A methionine juts from a beta sheet in the middle of this binding site, with other greasy side chains beside it and charged ones farther out. It belongs to bS6, a protein of the small subunit of the bacterial ribosome, and the design facing it is a 66-residue minibinder with two helices joined by a loop.

Target sequence: MNYYESIFILNPELSPEETEKIKETMSEVVRKQGGEIHIVDDWGVKKLAYDVKKHKKGRYVLMQFLGSGGVLHELERNYRVNDSVIKFMSLRIEKEALQTASLKQGEESLSGTPPQQAEMRDS

Starting binder: NKELEKALKKIRLKFNKLRREAMVEMLEASDLGYVSEKERKEFEEYWNKAWRKLEKIIKKIEEANQ

Computed backbone of the complex, before any changes:
């Protein structure tokens, strides 16, 4: 079993419904391949740090999951065939490097869920 | 020591946040074609190695304070 961190960038013009559907689709790809989602963290729409076209933007989503290398391979195949996924990068990480739910919680007006509920309160 | 444990946990959290920020920089740089798959793997190895070094230091501190 390996632990992975994947960041993918979505078309910023997607509706909220389309955005949520893609995040769920990618989570299902992981699960269907026998993996397990640790976190899906939507960072919202941001401007890219460099500018080939001046106003390049994207919605950044962090996904951490565990599984075999086949899970990652299938996930990235799904990124490539989805026209709404602009770019992606995935890394294998150490288990202890997984994001914890008790990260800073002072600024959270749009998560819809308190950070502790997303991690600590699922029981 | 509970205060020490909290401080060490916070250091781990900050390290991982920094890795994710660096990952975003790498991802955006690859859009210009400056980052190959080999360089992505080297980035991955660097951060995993750095994490292992941090963990070794933290464990020594924890053991010294037991």
């Amino acid at each position: 079993m390996n632990y992975y961190e994947s960041i993918f960038i979505l078309n910023p013009e997607l509706s909220p419904e389309e955005t949520e559907k893609i995040k769920e689709t990618m989570s299902e790809v992981v699960r269907k391949q026998g993996g397990e989602i640790h976190i899906v963290d939507d960072w919202g729409v941001k401007k890219l740090a460099y500018d080939v076209k001046k106003h390049k933007k994207g919605r950044y989503v962090l996904m951490q999951f565990l599984g075999s290398g086949g899970v990652l391979h299938e996930l990235e195949r799904n990124y490539r065939v989805n026209d709404s996924v602009i770019k992606f990068m995935s890394l294998r990480i150490e288990k202890e490097a997984l994001q914890t739910a008790s990260l800073k919680q002072g600024e959270e007006s749009l998560s819809g869920t308190p950070p502790q509920q997303a991690e600590m309160r699922d029981s | 020591n509970k205060e020490l444990e909290k401080a060490l946990k916070k250091i781990r959290l900050k390290f991982n946040k920094l890795r994710r920020e660096a990952m975003v920089e790498m991802l955006e740089a690859s859009d210009l074609g400056y980052v190959s798959e080999k360089e992505r793997k080297e980035f991955e190895e660097y951060w995993n190695k750095a994490w292992r070094k941090l963990e070794k230091i933290i464990k020594k501190i924890e053991e010294a304070n037991q």

Every structure here is a computer model, and every effect on binding is predicted from those models, not measured.

At the start, the binder's first helix lies across the sheet, with M23, M26 and L27 against that methionine, the target's M89. The second helix follows the target from M89 to A97. All mutations are in the binder, and each variant is built on the running best and compared with it.

## Variant 1

We begin with K9E, L13I and W51F. K9 has no lasting contact, L13 rests on the target's L103, and W51 lies against its E94, E96 and A97.

The set is predicted to improve binding and becomes the running best. F51 keeps the tryptophan's partners, while E9 and I13 make no stable contact. A smaller ring seems sufficient, though the gain cannot be assigned to one mutation.

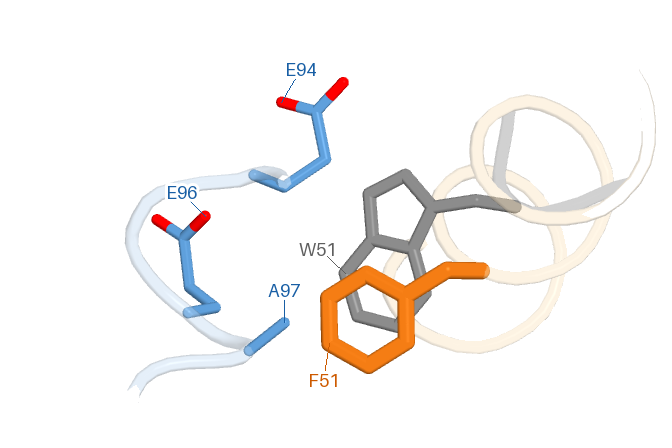
W51F beside the target's E94, E96 and A97, with the old side chain gray, the new one orange and target residues blue. The close-ups each come from a single predicted structure, whose polar contacts are dashed; the discussion ignores those that don't recur across predictions.

## Variant 2

F51W restores the tryptophan against the target's E94, E96 and A97, alongside R12K, E25K and E55M. R12 and E55 only graze the target's E96, and E25 has no regular partner.

Predicted binding is essentially unchanged, so the running best stays. W51 touches what F51 did, and the other new residues stay clear of the target. Either ring appears to serve.

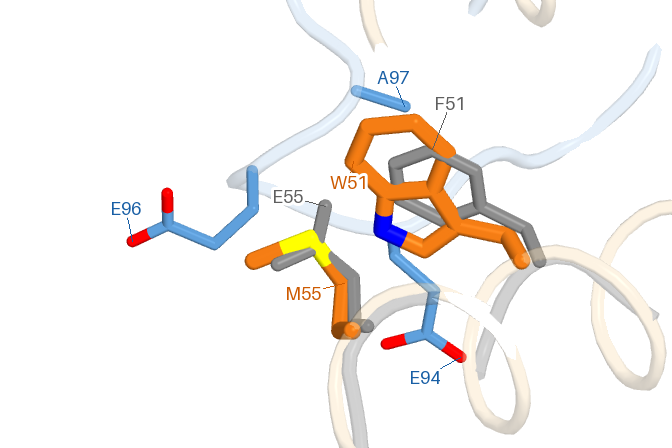
F51W and E55M near the target's E94, E96 and A97.

## Variant 3

N16M, R19A and R20E all fall in the first helix. N16 sits on the target's A97, both arginines form salt bridges with its E5, and R20 also hydrogen-bonds to the A97 backbone.

Together they are predicted to impair binding severely, and no reliable pose emerges. Removing the positive charges around E5 and adding a negative one is a likely cause.

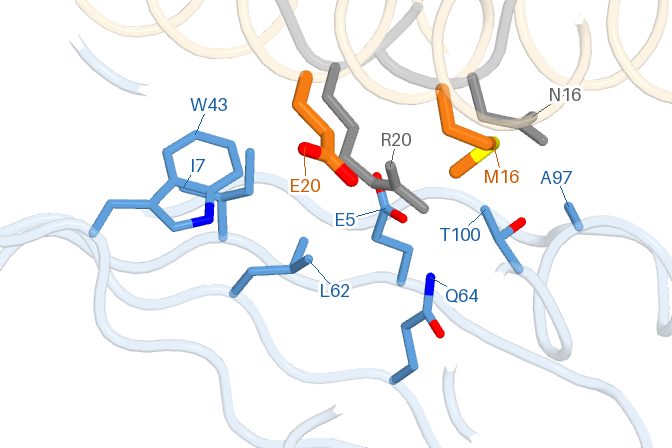
R20E and N16M, with the target's E5, W43, L62 and A97.

## Variant 4

K17R changes a residue with no settled contact, and R19L replaces a salt bridge partner of the target's E5.

The prediction is a large loss of binding. The binder shifts, R17 grazes the target's L110, and L19 only brushes E5, L91 and I93. Leucine cannot pair with a carboxylate, which may leave the helix poorly anchored.

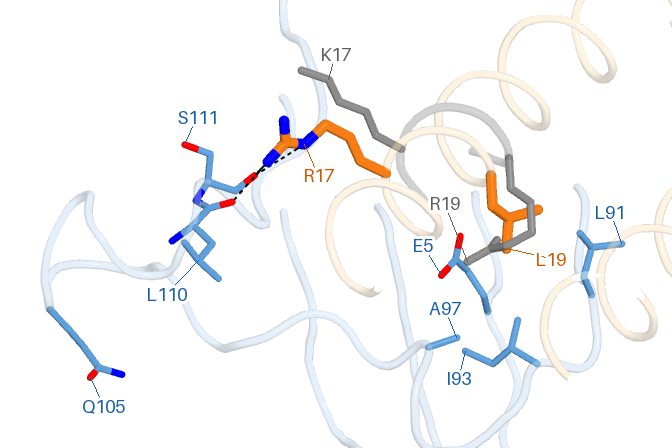
R19L and K17R, with the target's E5, L91, I93 and L110.

## Variant 5

K17R returns, now with G33P. The loop glycine shares a backbone hydrogen bond with the target's F88.

This pair is predicted to improve binding, and both are carried forward. P33 keeps the bond and R17 makes no lasting contact, so the gain may come from proline stiffening the loop. With R17 tolerated here, R19L looks responsible for the previous result.

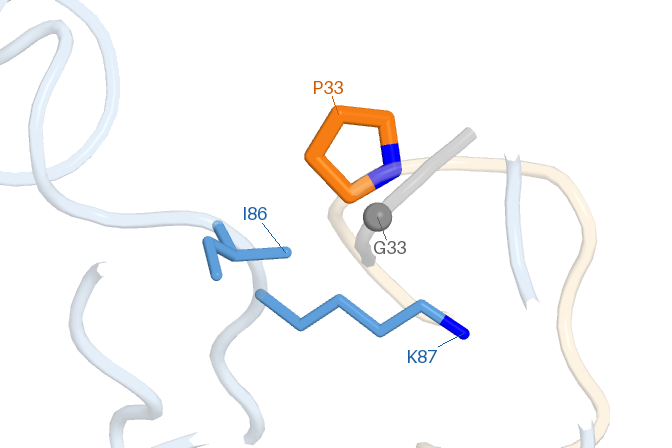
G33P next to the target's I86 and K87.

## Variant 6

R19D reverses the charge paired with the target's E5, while Y34K replaces a loop ring resting on its F88.

Modelled binding drops sharply, and the pose moves. D19 puts a negative charge near E5. K34 still touches F88 and forms a salt bridge with the target's E76, but also approaches its positive R80. Repulsion at either spot could contribute.

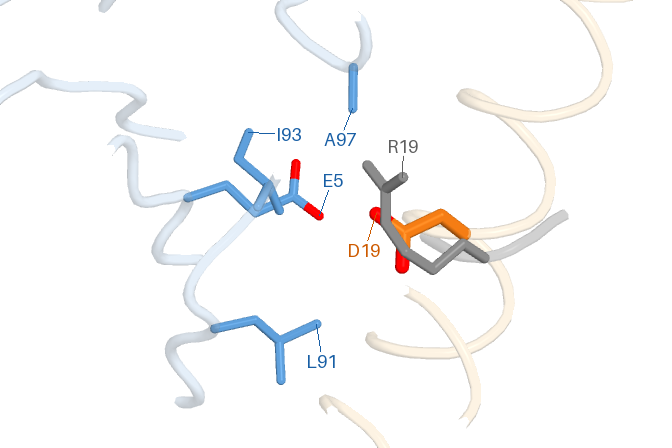
R19D with the target's E5, L91, I93 and A97.

## Variant 7

Next come R19P and V24K. R19 pairs with the target's E5, and V24 nestles against its W43 and Y60.

These mutations are predicted to impair binding greatly, leaving no dependable pose. Proline probably disrupts the helix as well as removing the charge, and lysine may suit the aromatic patch poorly.

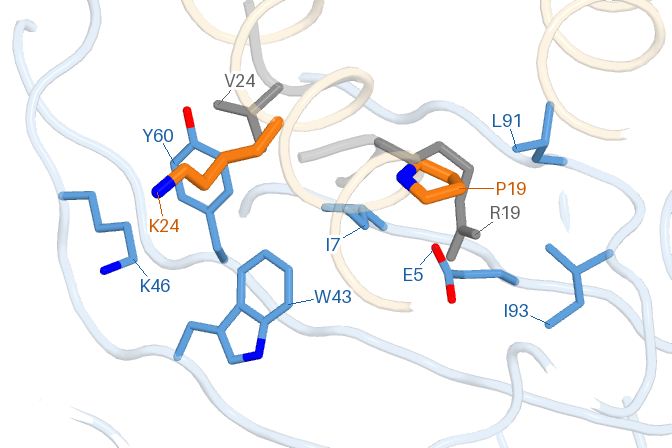
V24K and R19P, with the target's E5, W43 and Y60.

## Variant 8

This variant combines A29R, L32I, R40M and F51W. A29 skims the target's Y50 and K87, L32 skims K87, and R40 skims M89 through L91. F51 lies on E94, E96 and A97.

Binding is predicted to suffer badly. M40 settles on the target's M89 and I32 gains a backbone hydrogen bond to K87, but W51 loses A97, and the binder's P33 and Y34 both let go of F88. That loosened loop may outweigh the new contacts.

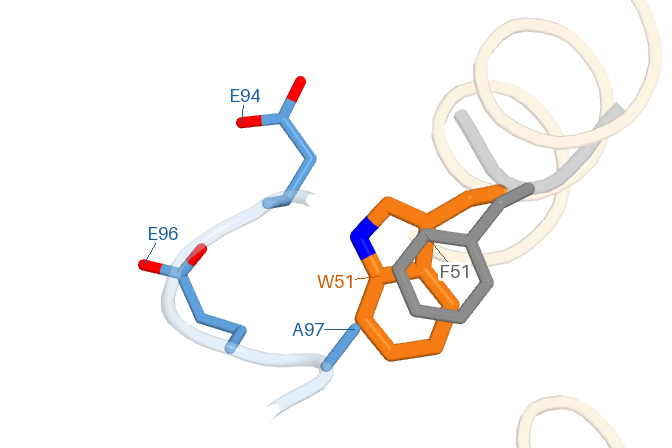
F51W beside the target's E94, E96 and A97.

## Variant 9

R20Q, V24Y and A29I alter the first helix. R20 lies across the target's W43 and L62 while pairing with E5, V24 meets W43 and Y60, and A29 is marginal to the interface.

The expected effect is a steep loss of binding, with no trustworthy pose. Glutamine lacks arginine's charge, and tyrosine may be too bulky for the valine's space.

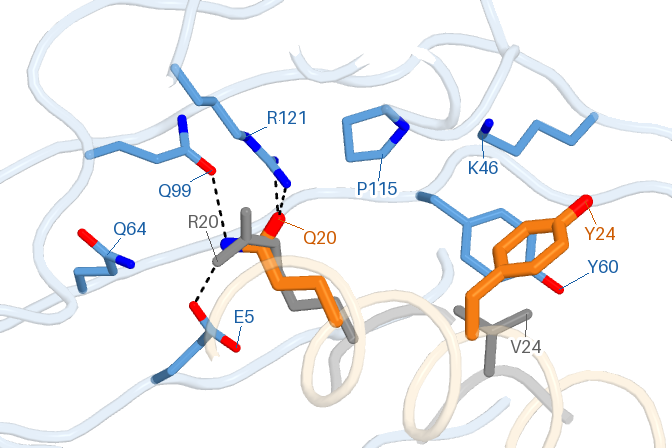
R20Q and V24Y, with the target's E5, Y60 and Q64.

## Variant 10

L27F and E28S change neighbors. L27 rests on the target's I9, K87, F88 and M89. E28 touches its A49 and Y60, hydrogen-bonding to Y60 and, through its backbone, to K87.

The pair is predicted to impair binding heavily. F27 keeps the leucine's partners and adds I7, while S28 trades the glutamate's contacts for a backbone bond to the target's Y50. Losing the Y60 bond is a plausible cause, though the larger ring could also fit less well.

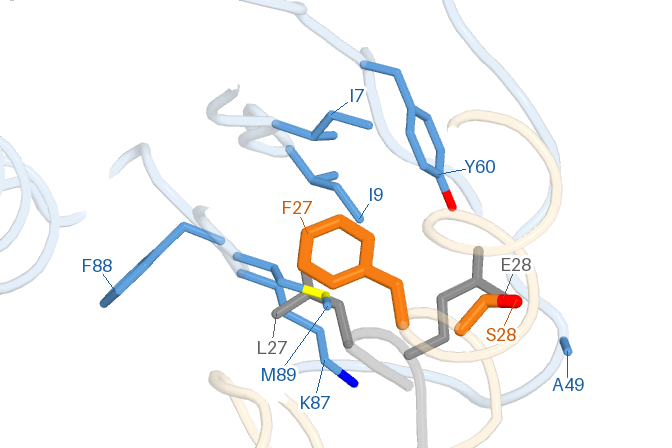
L27F and E28S, with the target's I7, I9, Y60, K87 and M89.

## Variant 11

R20H, L27Y and R40A are tried together. R20 spans the target's E5, W43 and L62, L27 covers I9 and K87 through M89, and R40 makes only light contact.

Predicted binding is far weaker, and the model cannot place the binder with confidence. Histidine is shorter than arginine and mostly neutral, while tyrosine may push a hydroxyl into a greasy patch.

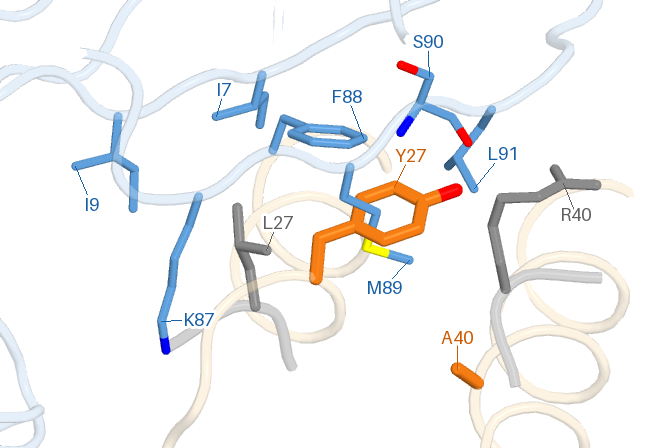
L27Y and R40A, with the variant laid onto the earlier design's pose, near the target's I9, K87, M89 and L91.

## Variant 12

A29W and E55H replace residues that just reach the target, A29 at Y50 and K87, and E55 at E96.

They are predicted to impair binding. W29 now leans on the target's Y50 and H55 on E96, so the added contacts offer no explanation.

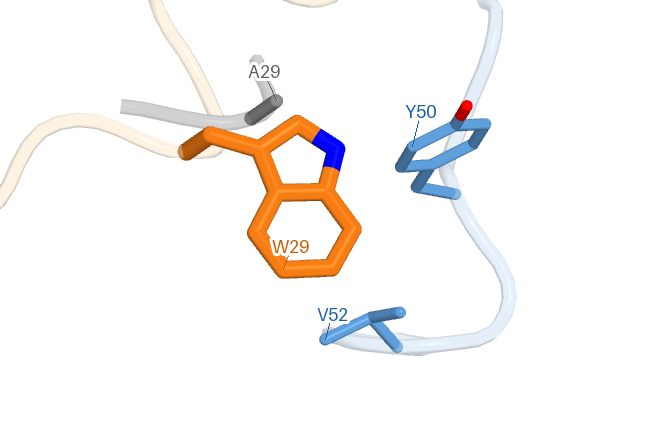
A29W beside the target's Y50 and V52.

## Variant 13

Here the mutations are N16L, M23T and F51V. N16 touches the target's A97, M23 reaches I7, M89 and L91, and F51 covers E94, E96 and A97.

Computed binding weakens. L16 holds on to A97 and T23 to I7 and M89, but V51 keeps only E94, and the binder's R20 slips off E5. Valine may be too small to stand in for a ring.

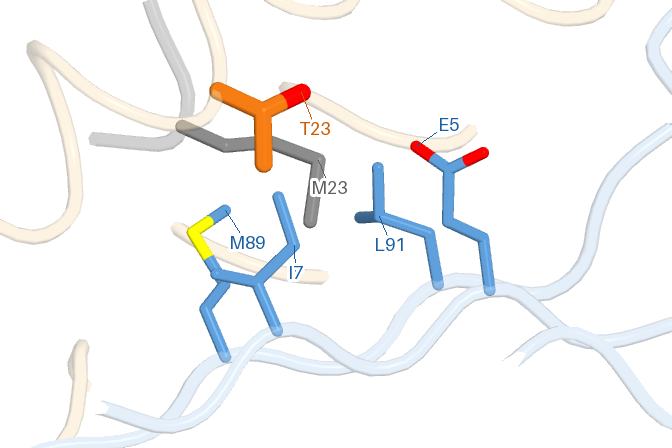
M23T among the target's E5, I7, M89 and L91.

## Variant 14

M23T appears again, with E21K, M26L and D31A. M23 touches the target's I7, M89 and L91, M26 touches M89, and neither E21 nor D31 has a regular partner.

The combination is predicted to improve binding and takes over as the running best. T23 retains I7 and M89, L26 retains M89, and K21 and A31 stay off the interface. The contacts do not account for the gain, but they suggest that shorter side chains are enough here.

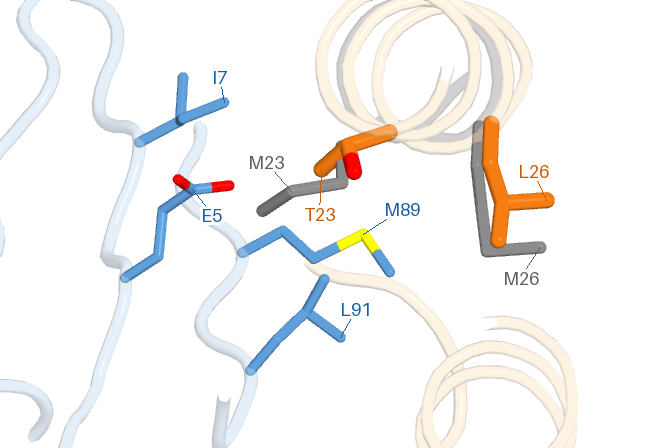
M23T and M26L, with the target's I7, M89 and L91.

## Variant 15

This set is E9M, L27V, E28K and Y34F. E9 grazes the target's T100, L27 covers I9 and K87 through M89, E28 hydrogen-bonds to Y60, and Y34 rests on F88.

The changes are predicted to impair binding. M9 has no stable contact and F34 stays on F88. V27 no longer reaches the target's I9, and K28 gives up Y60 to lie against L48; either loss could matter.

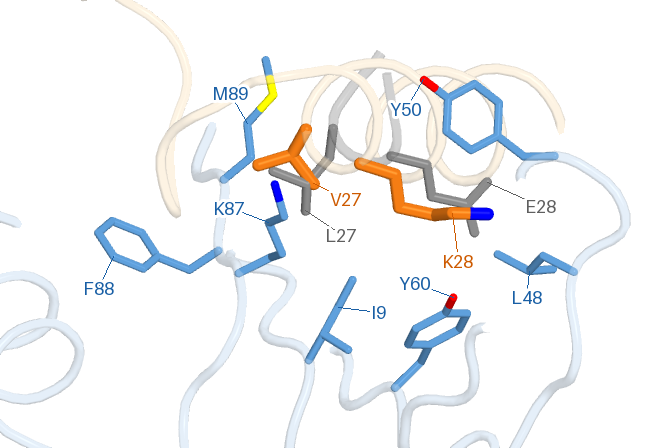
L27V and E28K, with the target's I9, L48, Y60 and M89.

## Variant 16

R19K is joined by S30G and Y34F. R19 pairs with the target's E5, the S30 backbone bonds to K87, and Y34 lies on F88.

Predicted binding falls a long way. G30 and F34 preserve their contacts, but K19 forms no salt bridge, and the binder's N16 and R20 lose packing. Positive charge alone seems insufficient, perhaps because lysine lacks arginine's reach and broad hydrogen-bonding tip.

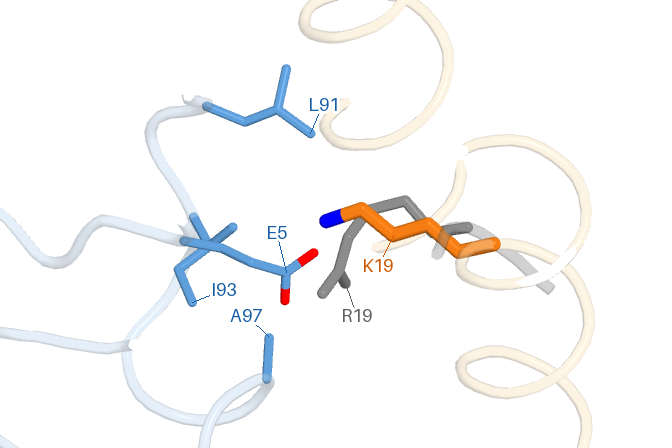
R19K with the target's E5, L91, I93 and A97.

## Variant 17

R20N, V24A and E28A shorten side chains along one helix face. R20 contacts the target's E5, W43 and L62, V24 meets W43 and Y60, and E28 meets A49, Y60 and K87.

A major loss of binding is predicted. N20 keeps only W43, A24 only Y60, and A28 merely brushes Y50. The smaller residues probably leave this side of the site underfilled and short of polar partners.

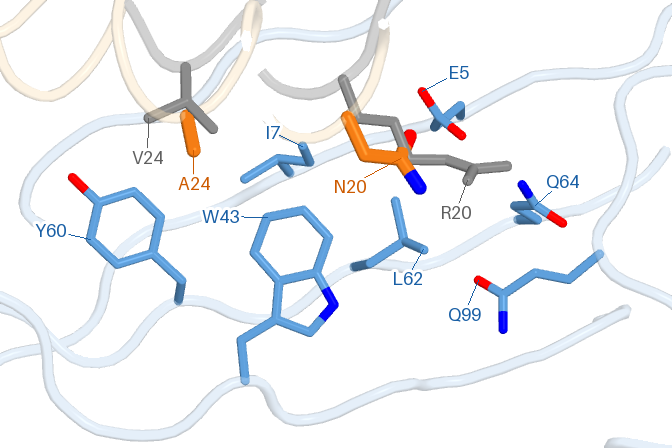
R20N and V24A, with the target's E5, W43, Y60 and L62.

## Variant 18

R17L, T23F and E44D involve both helices. R17 skims the target's Q105, T23 sits on I7 and M89, and E44 lies along L91 and R92, hydrogen-bonding to the R92 backbone.

The trio is predicted to impair binding drastically, with no convincing pose. A rigid ring may not fit where threonine and flexible methionine do, and aspartate may fall short of R92.

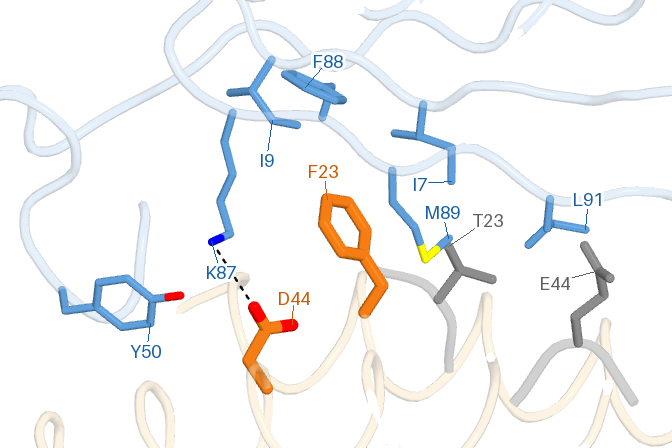
T23F and E44D, with the target's I7, M89 and L91.

## Variant 19

P33L changes the loop residue whose backbone bonds to the target's F88. F43A removes a ring lying on its M89 and L91.

Binding is expected to be much poorer. L33 keeps the backbone bond and adds packing against the target's R80, I86 and F88, but A43 hardly reaches M89 or L91. The gap left by the ring, a floppier loop, or both may be to blame.

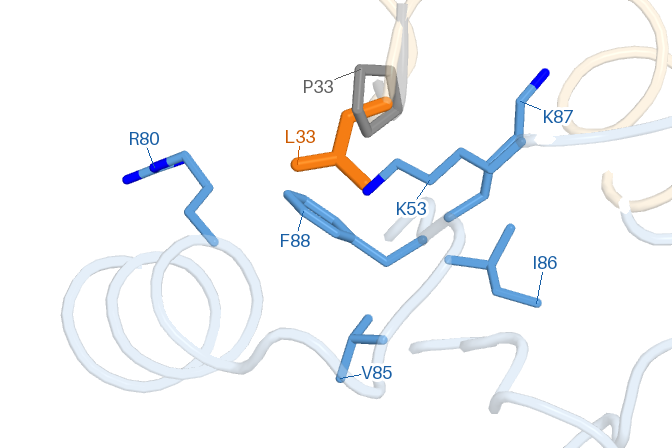
P33L with the target's R80, I86, K87 and F88.

## What the target wants

The best design overall is variant 14, carrying K9E, L13I, K17R, E21K, M23T, M26L, D31A, G33P and W51F. Its modelled interface is confident, and it is predicted to bind far better than the starting design.

Final binder: NKELEKALEKIRIKFNRLRRKATVELLEASALPYVSEKERKEFEEYWNKAFRKLEKIIKKIEEANQ

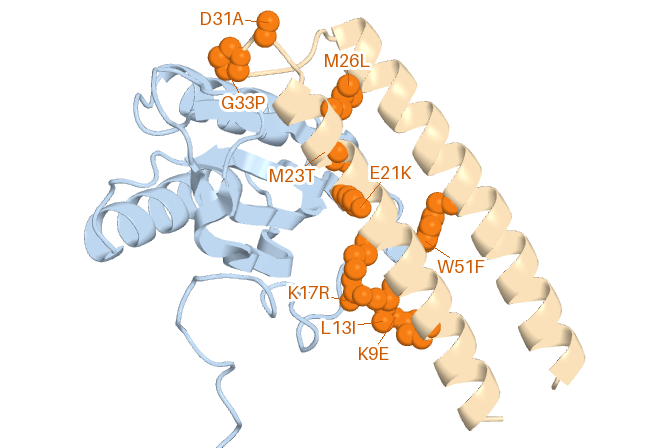
The final complex, with the target pale blue, the binder pale orange and side chains that differ from the start as orange spheres.

The predictions favor arginines at binder positions 19 and 20, both paired with the target's E5. Every variant that replaces either fares far worse, even with lysine at 19, although none changes one alone.

Over the sheet, they favor compact side chains: V24 against the target's W43 and Y60, and T23, L26 and L27 around its M89. The binder's E28 adds a hydrogen bond to Y60, while the loop holds F88 through the P33 backbone and the Y34 ring. On the second helix, the preferred pattern is F43 over the target's M89 and L91, E44 reaching its R92 backbone, and an aromatic residue at 51 along E94, E96 and A97.

The models argue against negative charge near the target's E5, proline within the first helix, large rings at binder positions 23, 24, 27 or 29, and trimming E28 or F43. Since these changes come in groups, each warning is an inference, and extra contacts alone do not guarantee better predicted binding.